# A minibinder against the acetylase RimI

A tryptophan in a loop of the target marked out this site, where its broad indole ring offered a surface for a binder to lean on. The target was RimI from Nannocystis, a ribosomal protein S18 acetylase, and the binder was an 89-residue helical miniprotein.

Target sequence: MLIRPYTPADREACLALLRSNIPEHFSSGEEPDFARYLDSLPGPYFVVEDGGRIVAGGGIAAEPDGITATLCWGIVDAARQRTGIGTQLLAHRLDAFLPANPQIRQLQTNTSQKVQGFYAKHGFVVVEVRPRAFGPDLDHVRMIRQLSPPASAP

Starting binder sequence: SEEEEELLREIREILREFREEMSRDFEEIERQFERVERDRDEEDIRELERLAYIAYARFFKYVNKIRRVLRKLRGEDDSEEERWRRYRN

Predicted structure:
């Protein structure tokens, strides 16, 4: 199992990840949004490759405020969920991004009520809920995780 | 216009920082690669990979800074709040 940067050759495989999660975690109306995101990345996007197939992807990008980083399109293939891939991918995204962006003081995710438990285990807390904002059975649950300030340099 | 000239100066400053930061990343990667050449140690190989991914993330930082200023230069709205609502998970 390999985590590596996304390339345009992965585009259709990444869209298939999204489709495998419709309607459980994403609505079909979100597919164009993800396609546009992949075509103009606002930050690094990583894919998880297993046996030559893409089984997960996820990115991260800084907000214009300069202190918030938003997790972007973290998707695990429906057949591979609850296998620890989501946790590994989250750690990978942070390990690459935060040293390159030391000004970031908090993390944000725009998830659903069905996935908020995953982020809660990683120190995120709910700050806003908008019922059915993503679809009839999909609430927008915005969550924030505060980061500790960096230690003083020696 | 004067506003356009300020935006062009902003891009030049971003480019200066971009070059400086990526040069430091490159130097770090080269030093770590020399270590890998000498010892072929798995821990040193993982560290080289980590440094490469940090450089990858920094590249996007500067590309996006440039893109933001370029939108302003073209007269485009660069405060698309709904964009963030569409970043799932």
């Amino acid at each position: 199992m390999l985590i590596r940067p996304y390339t345009p050759a992965d585009r259709e495989a990444c869209l298939a990840l999204l489709r495998s999660n419709i309607p459980e975690h994403f609505s079909s109306g979100e597919e164009p949004d993800f396609a546009r995101y992949l075509d103009s990345l606002p930050g690094p996007y990583f894919v998880v490759e297993d046996g030559g197939r893409i089984v997960a992807g996820g990115g991260i990008a800084a907000e214009p405020d300069g202190i918030t980083a938003t997790l972007c399109w973290g998707i695990v293939d429906a057949a591979r969920q609850r296998t620890g891939i989501g946790t590994q991918l989250l750690a990978h995204r942070l390990d690459a991004f935060l040293p390159a962006n030391p000004q970031i003081r908090q993390l944000q995710t725009n998830t659903s009520q069905k996935v908020q438990g995953f982020y809660a285990k990683h120190g995120f807390v709910v700050v806003e809920v908008r019922p059915r904002a993503f679809g009839p059975d999909l609430d927008h649950v915005r969550m924030i995780r505060q980061l500790s300030p960096p230690a003083s340099a020696p | 216009s004067e506003e356009e000239e300020e935006l062009l100066r902003e891009i030049r400053e971003i480019l200066r920082e971009f070059r400086e930061e990526m040069s430091r990343d490159f130097e770090e990667i080269e030093r770590q690669f020399e270590r890998v050449e000498r010892d072929r140690d798995e821990e040193d190989i993982r560290e080289l990979e980590r440094l490469a991914y940090i450089a990858y993330a920094r590249f996007f930082k500067y590309v996006n800074k440039i893109r933001r200023v370029l939108r302003k230069l073209r007269g485009e709205d660069d405060s698309e709040e709904e964009r963030w609502r569409r970043y799932r998970n």

All structures and outcomes here came from model predictions, and none from experiment.

Initially, the binder's second helix lay along a largely nonpolar target surface that included Pro5, Pro42, Pro44, Phe46 and Ala100. The binder's C-terminal tail reached the tryptophan, Trp73, where binder Arg88 also formed a salt bridge with target Glu30. Each round was compared with the working design, the best sequence up to that point.

## Round 1: Ala57Lys

Ala57Lys, in the second helix, sharply decreased predicted affinity. The alanine had rested against target Phe97, whereas the variant could not be placed reliably on the target. A long, charged side chain probably fitted poorly in this nonpolar spot. The substitution was dropped.

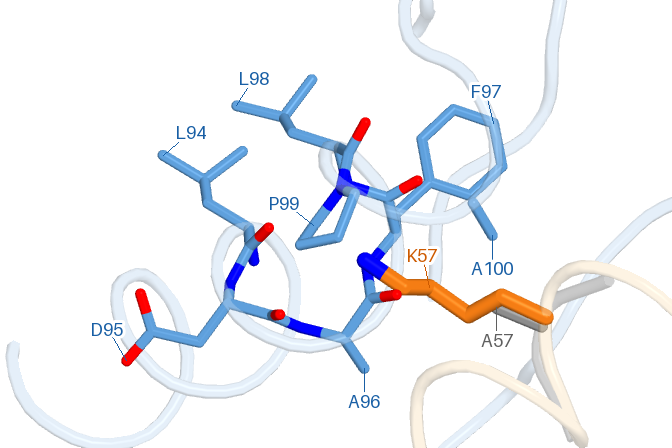
Ala57Lys laid onto the earlier design's pose near target Ala96, Phe97 and Ala100, with the old side chain gray, the new one orange and target residues blue. The close-ups each come from a single predicted structure, whose polar contacts are dashed; the discussion ignores those that don't recur across predictions.

## Round 2: Ala57Phe

Ala57Phe was computed to be strongly unfavorable and was discarded. Again, the contact with target Phe97 gave way to an uncertain binding arrangement. Since a nonpolar ring fared like lysine, the likely limit was space.

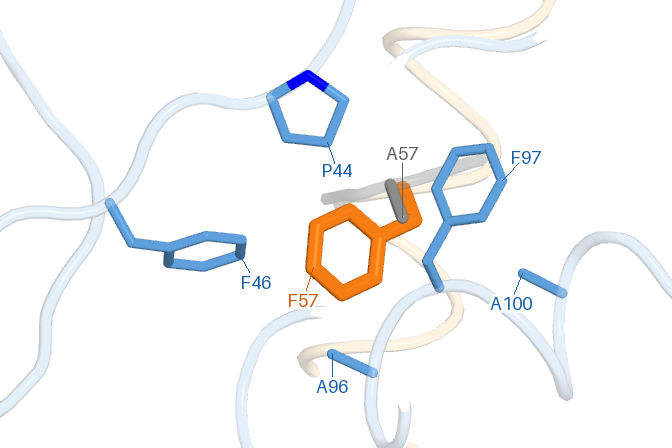
Ala57Phe beside target Pro44, Phe46 and Phe97.

## Round 3: Asn64Leu

With Asn64Leu, farther along the second helix, predicted affinity increased. Asparagine had touched target Pro42 and hydrogen-bonded to its backbone. Leucine kept only the packing, which suggested that a nonpolar partner for the proline ring was worth more than that bond. Contacts also changed elsewhere, with binder Asn89 gaining hydrogen bonds to target Thr109 and Tyr119. Leu64 entered the working design.

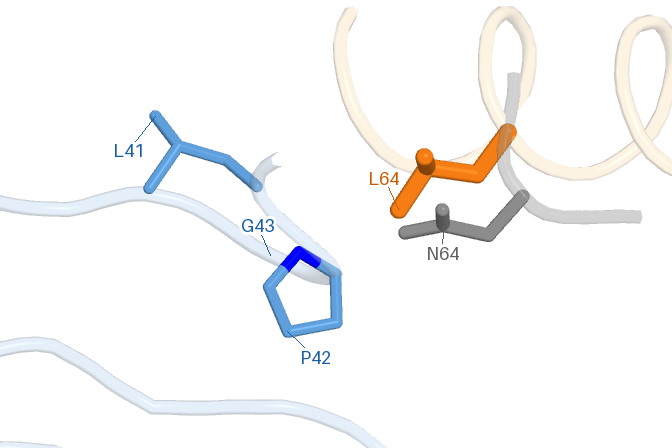
Asn64Leu with target Leu41, Pro42 and Gly43.

## Round 4: Arg58Gln

Arg58Gln, also in the second helix, was expected to hurt binding. Arginine had lain against target Ala100, which the shorter glutamine only grazed, so arginine's long hydrocarbon stem may have supplied useful packing. Binder Trp84 also moved from target Arg130 toward Tyr37, and binder Arg83 lost its salt bridge to target Glu63. Arg58 was retained.

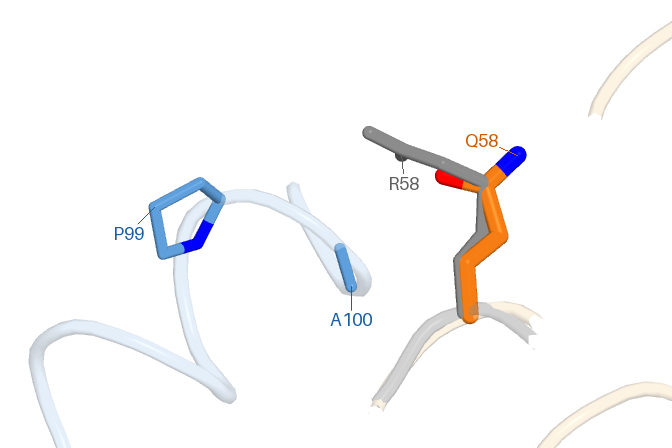
Arg58Gln near target Pro99 and Ala100.

## Round 5: Trp84Leu and Asn89Gln

Trp84Leu in the third helix and Asn89Gln in the tail together left predicted affinity about unchanged. Leu84 gave up the tryptophan's contacts with target Arg130, Ala133, Phe134 and His140. Gln89 preserved asparagine's hydrogen bonds to target Gly74, Asn110 and Tyr119. Either the tryptophan contributed little or the effects cancelled, and neither substitution was kept.

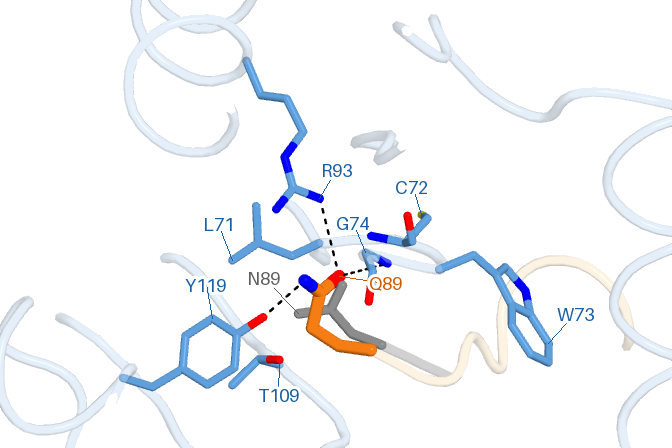
Asn89Gln among target Leu71, Gly74, Thr109 and Tyr119.

## Round 6: Phe60Tyr

The predicted effect of Phe60Tyr, in the second helix, was negative. Tyrosine covered target Leu41, Gly43 and Pro44 as phenylalanine had, and added a hydrogen bond to the Leu41 backbone. That bond perhaps did not repay the cost of stripping water from the hydroxyl. Phe60 stayed.

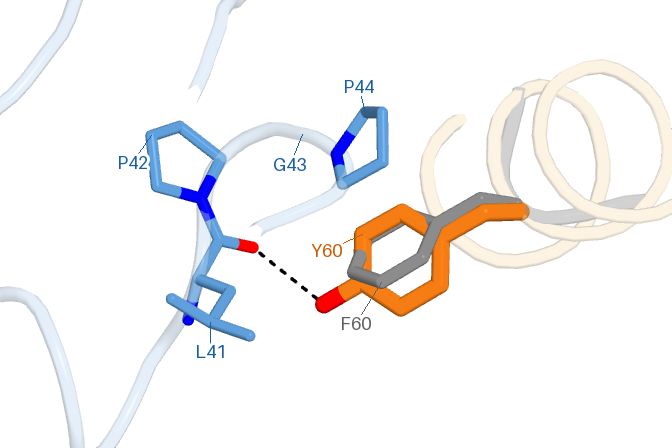
Phe60Tyr against the target loop from Leu41 to Pro44.

## Round 7: Asn89Leu

Asn89Leu made no appreciable difference in silico and was not adopted. Leucine lost the hydrogen bonds to target Gly74, Thr109 and Tyr119, keeping just the backbone pairing with Asn110. Asparagine's polar network apparently added little net stability.

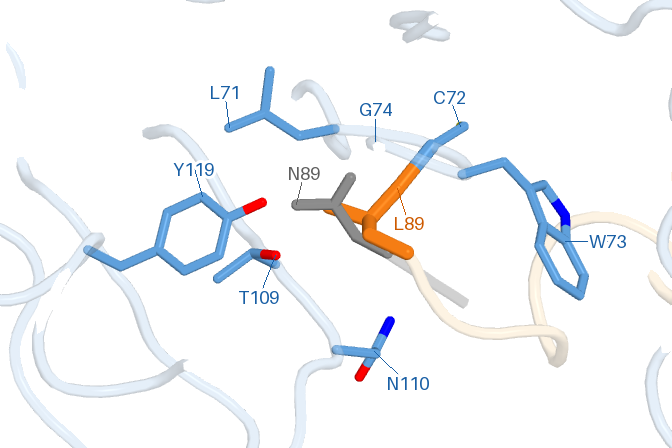
Asn89Leu near target Gly74, Thr109, Asn110 and Tyr119.

## Round 8: Tyr53Val and Arg86Leu

Combining Tyr53Val in the second helix with Arg86Leu in the tail was computed to be roughly neutral. Tyrosine had contacted target Pro5 and His92 and hydrogen-bonded to the Ile3 backbone, while valine touched Phe46 instead. Leu86 kept its backbone bond to target Trp73 and added contact with Tyr37. New nonpolar contacts may have balanced the losses. The working design was unchanged.

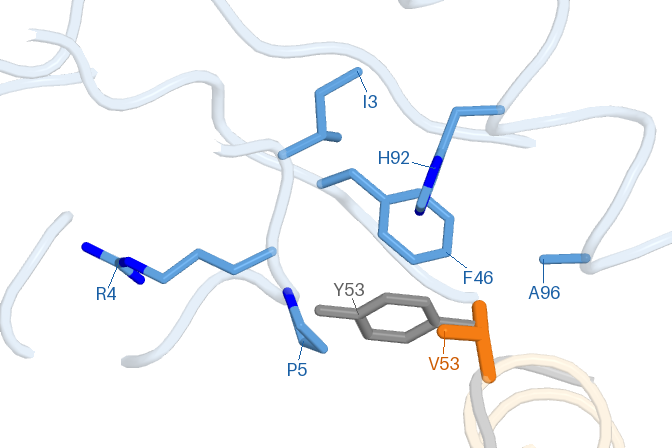
Tyr53Val with target Ile3, Pro5, Phe46 and His92.

## Round 9: Tyr53Gln

Tyr53Gln underperformed in silico and was set aside. Glutamine still reached target His92 but lost Ile3 and Pro5. Considered alongside valine, this suggested that the position preferred a nonpolar surface, although valine had not been tested alone.

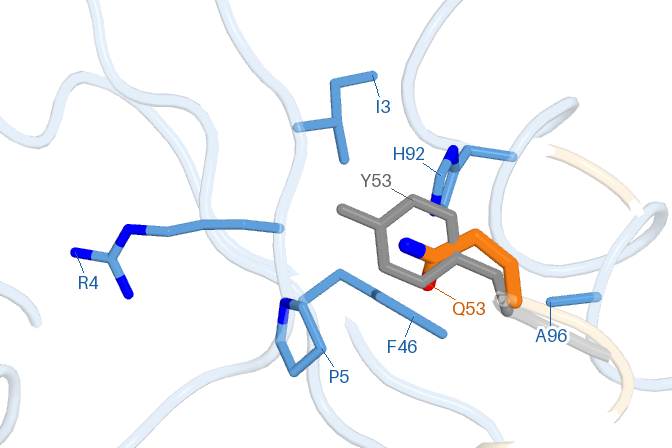
Tyr53Gln beside target Ile3, Pro5 and His92.

## Round 10: Arg24Val

Predicted affinity held about level with Arg24Val, in the first helix. Neither side chain made a lasting target contact. Binder Trp84 lost touch with target Arg130, Phe134 and His140 at no evident cost, hinting again that those contacts were dispensable. The substitution was not carried forward.

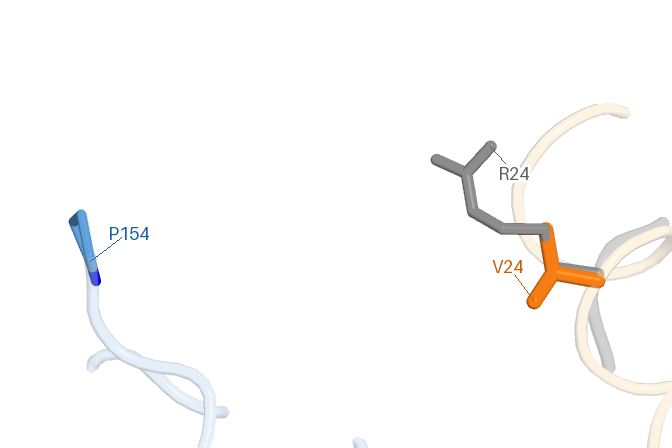
Arg24Val shown with target Pro154.

## Round 11: Lys61Arg

Lys61Arg, in the second helix, was computed to be unfavorable. Both side chains were positively charged and hydrogen-bonded to the backbone of target Ala100, so the contacts did not explain the result. Lys61 remained.

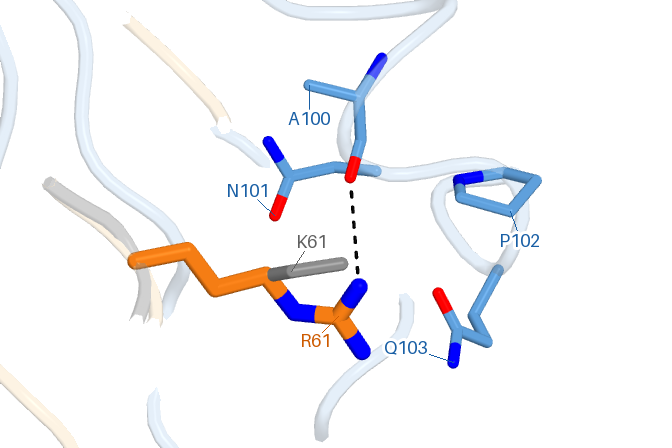
Lys61Arg near target Ala100 and Asn101.

## Round 12: Phe60Gln and Trp84Glu

Predicted affinity decreased when Phe60Gln was paired with Trp84Glu, and both were dropped. Gln60 gained a hydrogen bond to the backbone of target Gly43 but lost Leu41, while Glu84 lacked the tryptophan's target contacts. The loss could not be assigned to either alone, though it agreed with round 6 in suggesting that polarity suited position 60 poorly.

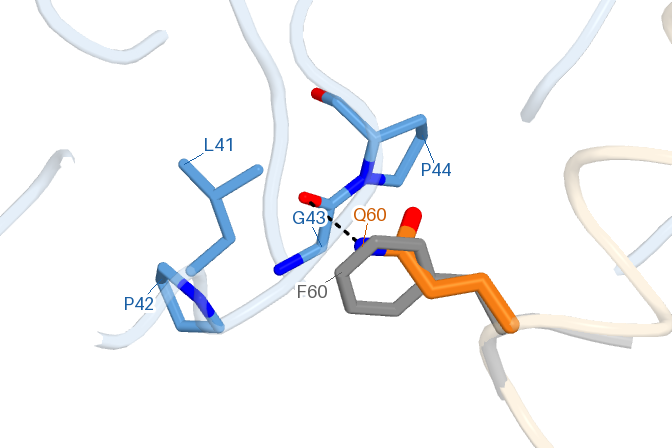
Phe60Gln with target Leu41, Gly43 and Pro44.

## Round 13: Asn89Arg

Asn89Arg was expected to help binding. The pose shifted, and the last residue left asparagine's partners, including target Gly74 and Tyr119. Arginine instead lay against target Phe26, Trp73 and Phe134, formed a salt bridge with Glu30, and hydrogen-bonded to the backbones of His25 and Trp73. Binder Arg88, which had occupied this pocket in the starting design, now contacted target Cys72 and Asn110.

Arginine's flat, positive guanidinium group suits aromatic rings beside an acid, which may explain why it offered more than glutamine or leucine. Arg89 joined the working design.

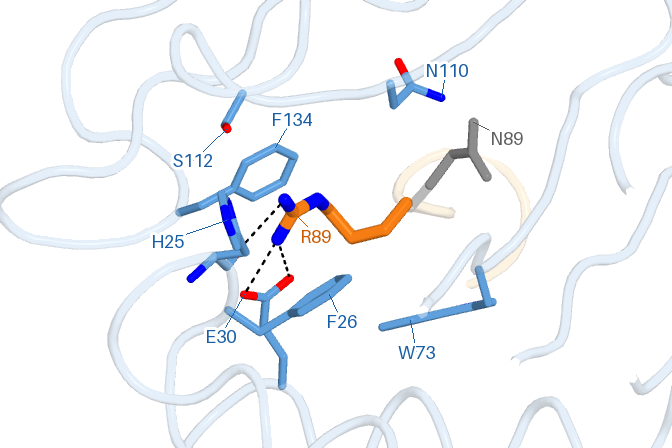
Asn89Arg among target His25, Phe26, Glu30, Trp73 and Phe134.

## Round 14: Ile54Val and Tyr56Pro

Ile54Val with Tyr56Pro, both in the second helix, had a large negative predicted effect. Isoleucine had touched target Ala96 and Pro99, and tyrosine had covered Pro5, Pro44 and Phe46. The variant yielded no dependable pose and was discarded. Proline disrupts helical hydrogen bonding and was the likelier cause, but neither substitution was isolated.

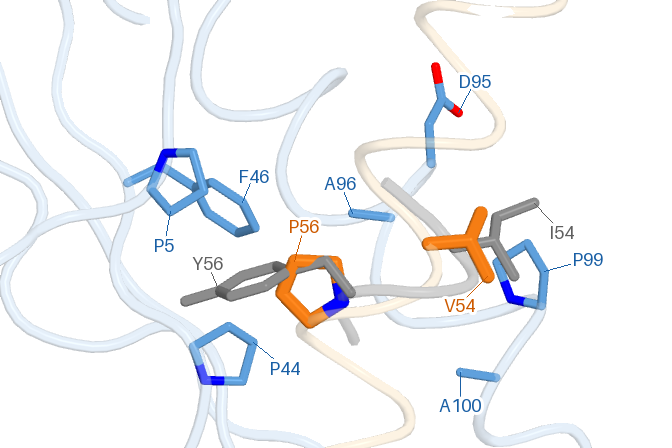
Ile54Val and Tyr56Pro near target Pro5, Pro44, Phe46, Ala96 and Pro99.

## Round 15: Glu47Arg and Tyr53Phe

Glu47Arg plus Tyr53Phe, both in the second helix, outperformed the working design in silico. Position 47 had no persistent target contact before or after. Phe53 lost tyrosine's hydrogen bond to target Ile3, kept Pro5, Phe46 and His92, and added Arg4. Binder Arg50 also gained contact with target Asp95. The result fitted a nonpolar preference at position 53, but the altered charge at 47 could have contributed. Both were carried forward.

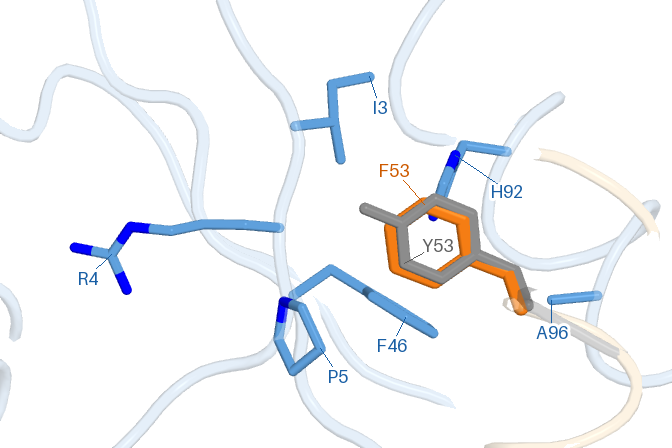
Tyr53Phe against target Arg4, Pro5, Phe46 and His92.

## Round 16: Lys61Gln and Arg89Val

Together, Lys61Gln and Arg89Val greatly decreased predicted affinity. Gln61 lost the hydrogen bond to target Ala100 and merely brushed it and Asn101. Val89 left the aromatic pocket and paired with the backbone of target Asn110, while binder Arg88 took over the Glu30 salt bridge. This reversal of the tail's round 13 arrangement probably mattered, though the loss at 61 may have too. Neither substitution was kept.

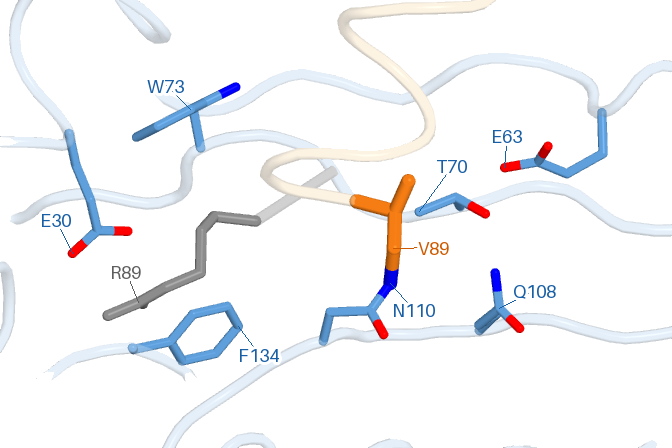
Arg89Val with target Glu30, Trp73, Asn110 and Phe134.

## The final design

The best design overall came from round 15 and carried Glu47Arg, Tyr53Phe, Asn64Leu and Asn89Arg. It far outperformed the starting design in silico, and its interface was predicted with confidence.

Final binder sequence: SEEEEELLREIREILREFREEMSRDFEEIERQFERVERDRDEEDIRRLERLAFIAYARFFKYVLKIRRVLRKLRGEDDSEEERWRRYRR

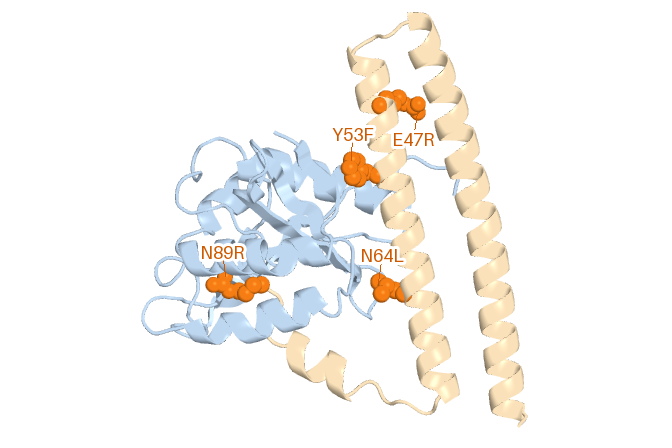
The whole final complex, with the target pale blue, the binder pale orange and side chains that differ from the start as orange spheres.

## What the target wanted

The predictions favored a binder helix with a largely nonpolar face: Phe53 and Tyr56 over target Pro5 and Phe46, Ile54 against Ala96 and Pro99, Phe60 across Leu41 to Pro44, and Leu64 on Pro42. They also favored a small alanine at binder position 57, with Arg58 and Lys61 reaching target Ala100. In the tail, they favored arginine at 89, paired with target Glu30 among Phe26, Trp73 and Phe134. Binder positions 24 and 84 appeared more tolerant.

The predictions argued against bulk at 57, glutamine at 53 or 58, arginine at 61 and added polarity at 60, even when it brought a new hydrogen bond. Less certainly, because these changes came in pairs, they also argued against proline within the contacting helix and against shortening the side chains at 61 and 89.